# Side-chain replacements in a minibinder against a bacterial TIR domain protein

The starting design is an 88-residue minibinder with no reliably predicted position on its target, a TIR domain-containing protein from Streptomycetaceae. Every structure and binding effect here is a computed estimate, presumably reasonable but not measured.

Target sequence: MLEDPRRGEPRSSVQQPYGFLSYGRTPHVPESDRPPDDRLIRFHSKLTDDLMELTDLDAKIPAVYLDRRIPLGSAWEDELKRRLARCQVLVPVLSRRLFTSEWCALEWECFQRRQQLHRERGTFTRNAIVPVLWNPLRPDEIPRPYSDLQYTHQDFGDDYPTVGLLGLQTHGRHKTFNKVVYQLAQKIVEVAVSARLEPCDPSVFDDLFDSLNGSAGEEH

Starting binder sequence: MSVKEMSDAQKDLFMDDLIFALGVVAQEGQPKEVAETLGEFIELAMEGKLTEEVKEKLKRLVREHYPNSKKGKQMLKAIDRVAELVAQ

Each trial makes one replacement in the parent sequence, meaning the best design up to that point.

Trial 1. Phenylalanine goes in place of Met15 in the binder's first helix, where the uncertain pose leaves methionine's contacts unknown. In silico, affinity improves over the parent sequence. Phe15 rests against the target's Trp76 and Glu79, and its flat aromatic ring probably gives the binder an anchor on that target helix. The replacement is kept.

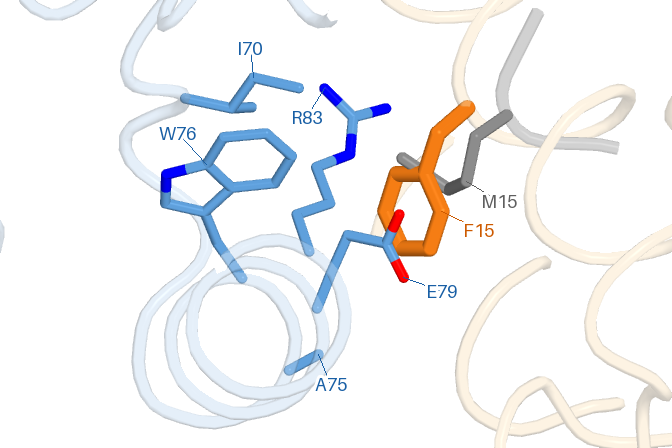
Phenylalanine (orange) in place of Met15 (gray), with target residues including Ile70, Trp76 and Glu79 in blue. Dashes in these pictures mark polar contacts in a single prediction; the text counts only contacts that most of the models share.

Trial 2. Arginine goes in place of Lys11, a first-helix residue lying against the target's similarly charged Arg82. Here's the predicted takeaway: binding deteriorates. Arginine has the same neighbor and the same unfavorable pairing of charges, so the contacts don't explain the decline. Lys11 stays.

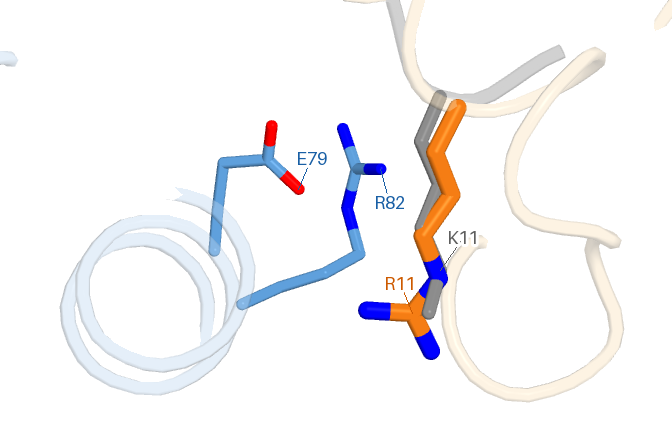
Arginine in place of Lys11, with target residues Glu79 and Arg82.

Trial 3. The first helix takes leucine in place of Asp12. On the target, this aspartate touches Pro62, hydrogen-bonds to Tyr65 and forms salt bridges with Arg82 and Arg86, though it also sits near the negative Glu79. Expected effect on affinity: severely detrimental. The binder no longer has a dependable pose, probably because leucine offers neither charge nor hydrogen bonding. Asp12 stays.

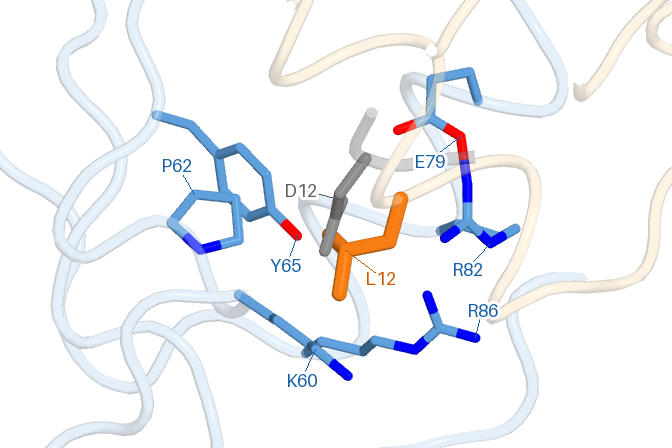
Leucine in place of Asp12, with target residues Pro62, Tyr65, Arg82 and Arg86.

Trial 4. Lysine in place of Phe15 exchanges the ring beside the target's Trp76 and Glu79 for a flexible, positive side chain. The binder bearing it is predicted to underperform the parent sequence by far. Its placement becomes uncertain, suggesting that any attraction to Glu79 cannot make up for the lost ring. Phe15 stays.

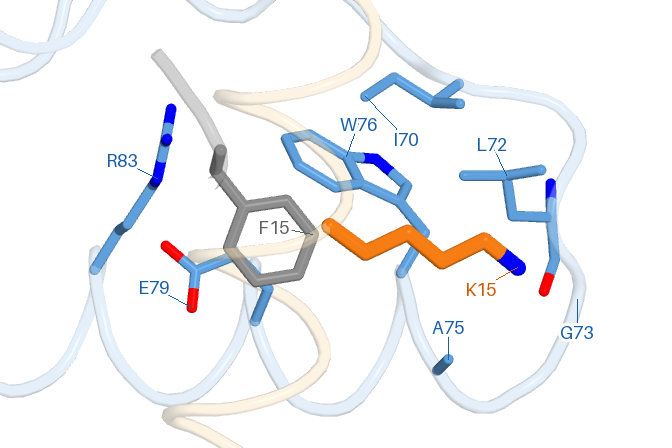
Lysine in place of Phe15, laid onto the parent's pose, with target residues Ile70, Trp76 and Glu79.

Trial 5. Tryptophan goes in place of Asp8, a first-helix residue that forms salt bridges with the target's Arg82 and Arg86 and nestles against the latter. As long as this tryptophan is included, the binder is expected to fall far behind the parent sequence. No clear binding position emerges. Lost charge pairing is a likely cause, although added bulk may contribute. Asp8 stays.

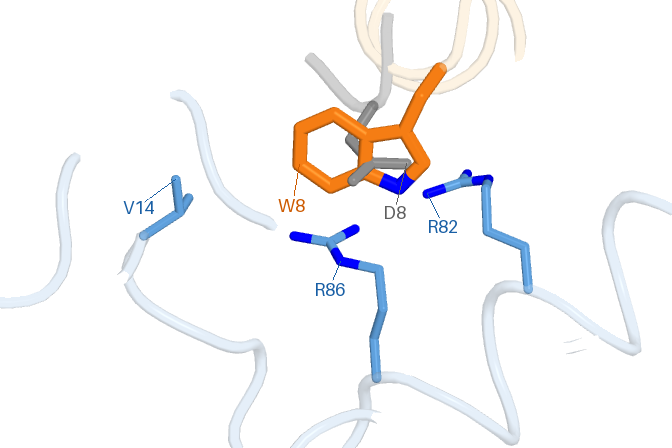
Tryptophan in place of Asp8, with target residues Val14, Arg82 and Arg86.

Trial 6. Farther along the first helix, glutamate goes in place of Ala26, which only grazes the target's Pro36. In silico, this variant's affinity improves over the parent sequence. Glu26 forms a salt bridge with Arg68 in a target loop, apparently supplying the reach and charge that alanine lacks. It is carried forward.

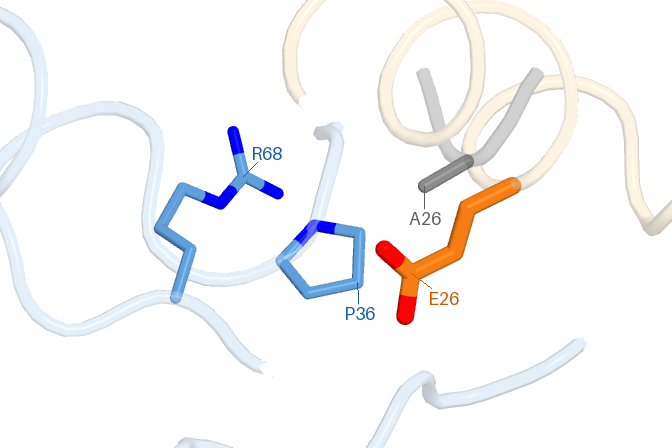
Glutamate in place of Ala26, with target residues Pro36 and Arg68.

Trial 7. Isoleucine goes in place of Phe15, which now contacts the target's Ile70 as well as Trp76 and Glu79. The takeaway from the prediction: binding deteriorates sharply. The binder cannot be placed with confidence. Hydrophobicity alone seems insufficient here, perhaps because a branched aliphatic chain cannot cover the surface a ring does. Phe15 stays.

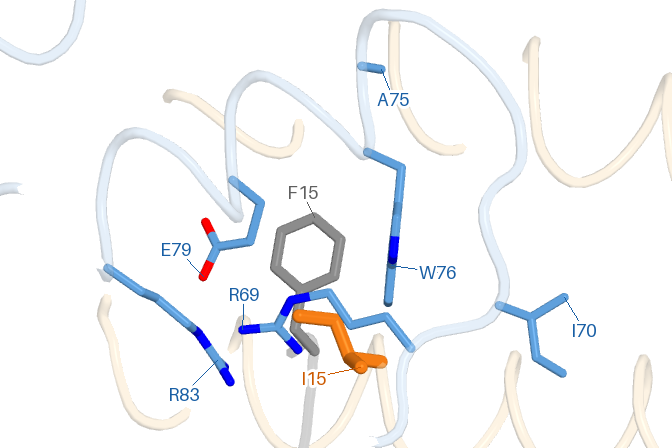
Isoleucine in place of Phe15, with target residues Ile70, Trp76 and Glu79.

Trial 8. Phenylalanine goes in place of Asp12, the binder's link to the target's Pro62, Tyr65, Arg82 and Arg86. Computed effect on affinity: strongly detrimental. The pose is unresolved, as it is with leucine, so a nonpolar side chain of either shape appears ill suited to this charged patch. Asp12 stays.

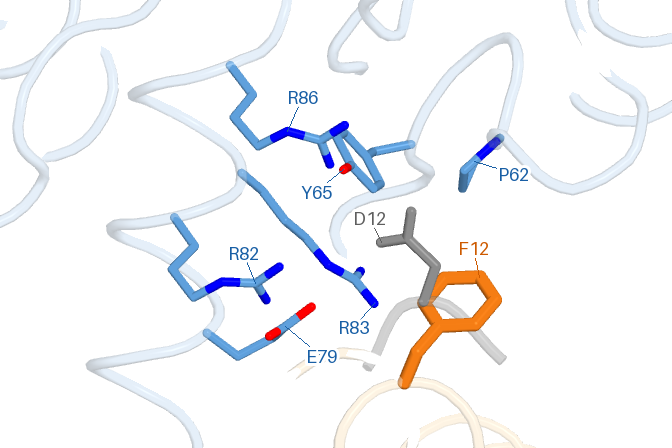
Phenylalanine in place of Asp12, with target residues Pro62, Tyr65, Arg82 and Arg86.

Trial 9. The first helix takes tyrosine in place of Leu22, which leans on Ile70 in a target loop. The binder bearing tyrosine outperforms the parent sequence in the prediction. Tyr22 keeps that contact and also reaches the target's Pro71. Aromatic rings often sit well against proline, which may explain the gain. Tyr22 is kept.

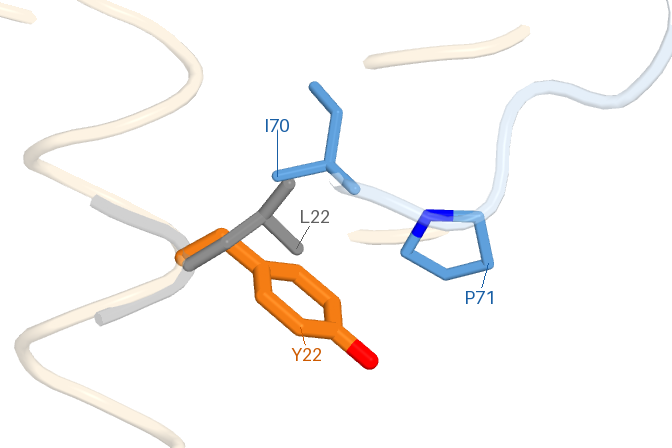
Tyrosine in place of Leu22, with target residues Ile70 and Pro71.

Trial 10. In the binder's second helix, serine goes in place of Ile42, which presses against the target's loop residue Leu72. With serine included, the binder is expected to outbind the parent sequence. Ser42 only brushes Leu72, so the contacts offer no clear reason for the gain. It joins the parent sequence.

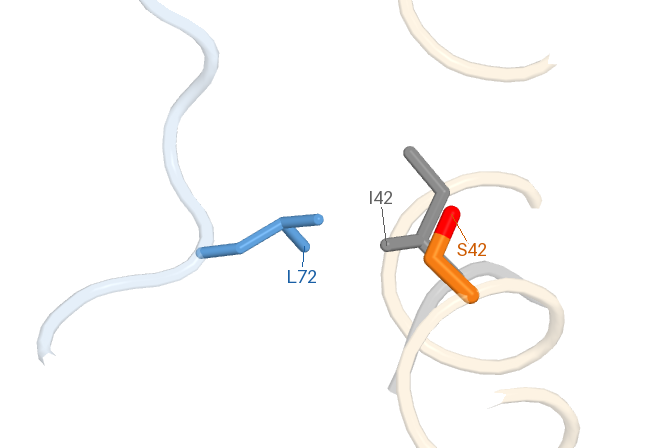
Serine in place of Ile42, with target residue Leu72.

Trial 11. Valine goes in place of Met46, a second-helix residue touching the target's Leu72 and Ala75. Modelled affinity improves over the parent sequence. Val46 holds the same partners, while the binder's Phe15 regains a contact with the target's Ile70 that has lapsed along the way. The compact side chain may let the surfaces settle closer together. Val46 is kept.

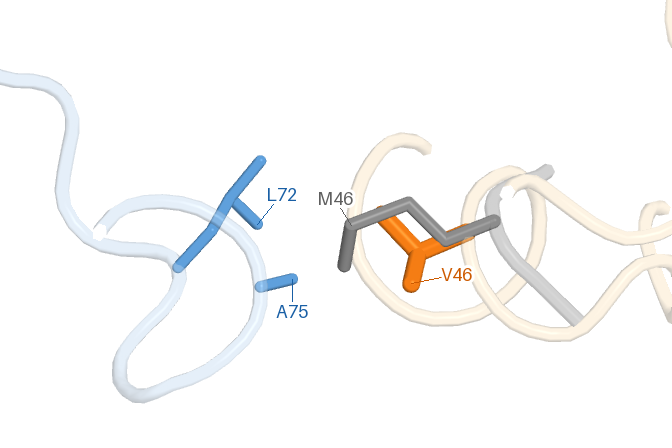
Valine in place of Met46, with target residues Leu72 and Ala75.

Trial 12. Valine in place of Ile19 shortens a first-helix side chain lying against the target's Arg68, Ile70 and Trp76. Here's the computed takeaway: binding holds steady. Valine reaches the same residues, which may be why it is tolerated, although binder Phe15 loses touch with target Ile70 and binder Asp16 loses its salt bridge to target Arg83. Ile19 stays.

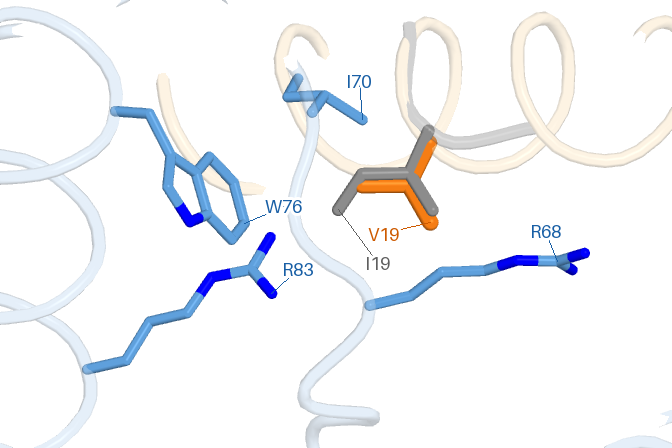
Valine in place of Ile19, with target residues Arg68, Ile70, Trp76 and Arg83.

Trial 13. Tyrosine goes in place of Lys11, which still lies along the target's Arg82. Predicted effect on affinity: heavily detrimental. Tyr11 touches the target's Glu79 as well as Arg82, but binder Asp8 loses its salt bridge to target Arg86, and binder Asp12 its hydrogen bond to target Tyr65. The ring plausibly disturbs this neighboring polar network. Lys11 stays.

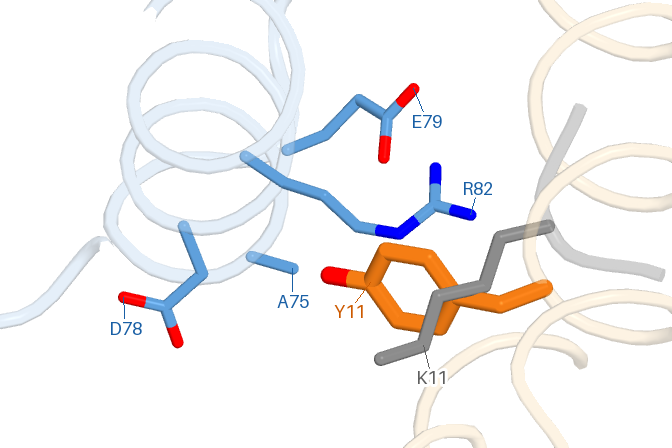
Tyrosine in place of Lys11, with target residues Asp78, Glu79 and Arg82.

Trial 14. The second helix takes methionine in place of Glu43, which makes only glancing contact with the target's Leu72. The binder bearing methionine is predicted to perform like the parent sequence. Met43 settles against Leu72, but the binder's Ser42 and Val46 lose their packing there, and its Phe15 parts from target Ile70. Gains and losses seem to cancel, and Glu43 stays.

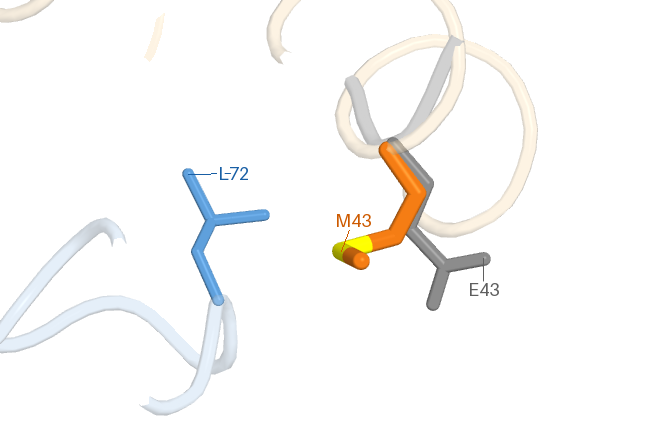
Methionine in place of Glu43, with target residue Leu72.

Trial 15. Asparagine goes in place of Phe15, the ring set among the target's Ile70, Trp76 and Glu79. As long as asparagine is there, the binder is expected to trail the parent sequence badly. It has no trustworthy pose, as with methionine, lysine and isoleucine here, which again points to a need for a large aromatic surface. Phe15 stays.

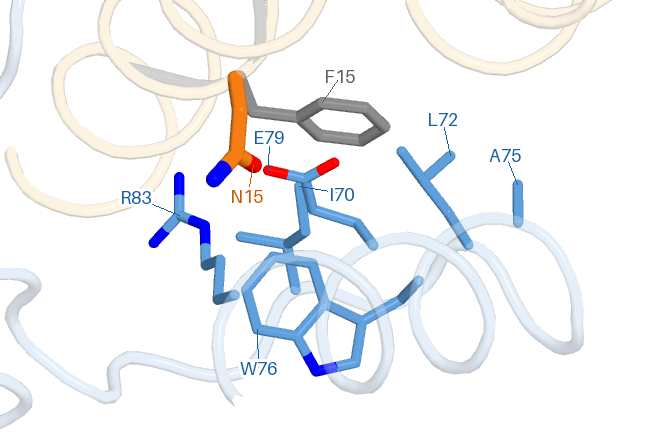
Asparagine in place of Phe15, laid onto the parent's pose, with target residues Ile70, Trp76 and Glu79.

Trial 16. Glutamine goes in place of Asp12, which still engages the target's Pro62, Tyr65, Arg82 and Arg86. In silico, affinity declines steeply relative to the parent sequence. Gln12 retains only the contact with Pro62, without the hydrogen bond or salt bridges. Polarity alone seems inadequate: the site probably needs aspartate's negative charge, and perhaps its short length. Asp12 stays.

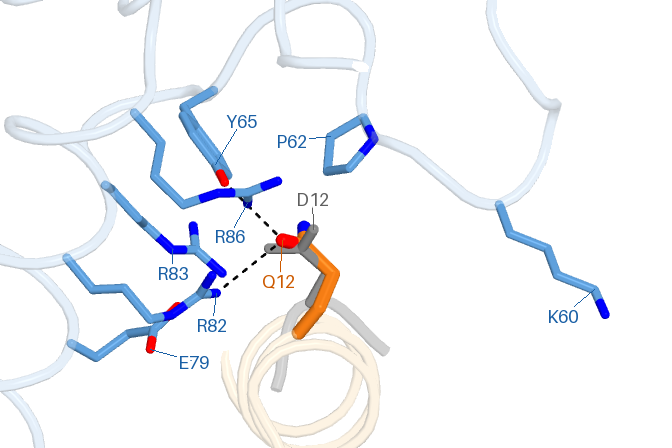
Glutamine in place of Asp12, with target residues Pro62, Tyr65, Arg82 and Arg86.

The best design of the series comes from trial 11 and carries Phe15, Tyr22, Glu26, Ser42 and Val46. It has a confidently modelled interface and is predicted to bind far better than the start.

Final binder sequence: MSVKEMSDAQKDLFFDDLIFAYGVVEQEGQPKEVAETLGEFSELAVEGKLTEEVKEKLKRLVREHYPNSKKGKQMLKAIDRVAELVAQ

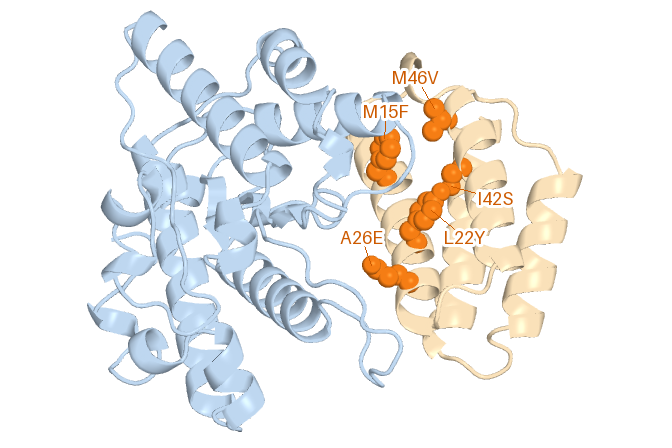
The final complex, with the target in pale blue, the binder in pale orange and side chains that differ from the start as orange spheres.

For this target, the predictions favor a binder whose first helix combines an acidic patch with an aromatic anchor. Binder Asp8 and Asp12 pair with the target's Arg82 and Arg86, and Asp12 also hydrogen-bonds to target Tyr65. Binder Phe15 sits against the target's Ile70, Trp76 and Glu79, supported by isoleucine or valine at position 19. Farther along, tyrosine at 22 suits the target's Ile70 and Pro71, and glutamate at 26 suits its Arg68. Binder Asp16 and Gln27 meet target Arg83 and Pro35 respectively, though no trial varies them.

On the second helix, facing the target's Leu72, the predictions prefer the smaller serine at 42 and valine at 46, and accept either glutamate or methionine at 43. They argue against trading Asp8 for tryptophan, neutralizing Asp12, giving up the ring at 15, or putting arginine or tyrosine in place of Lys11.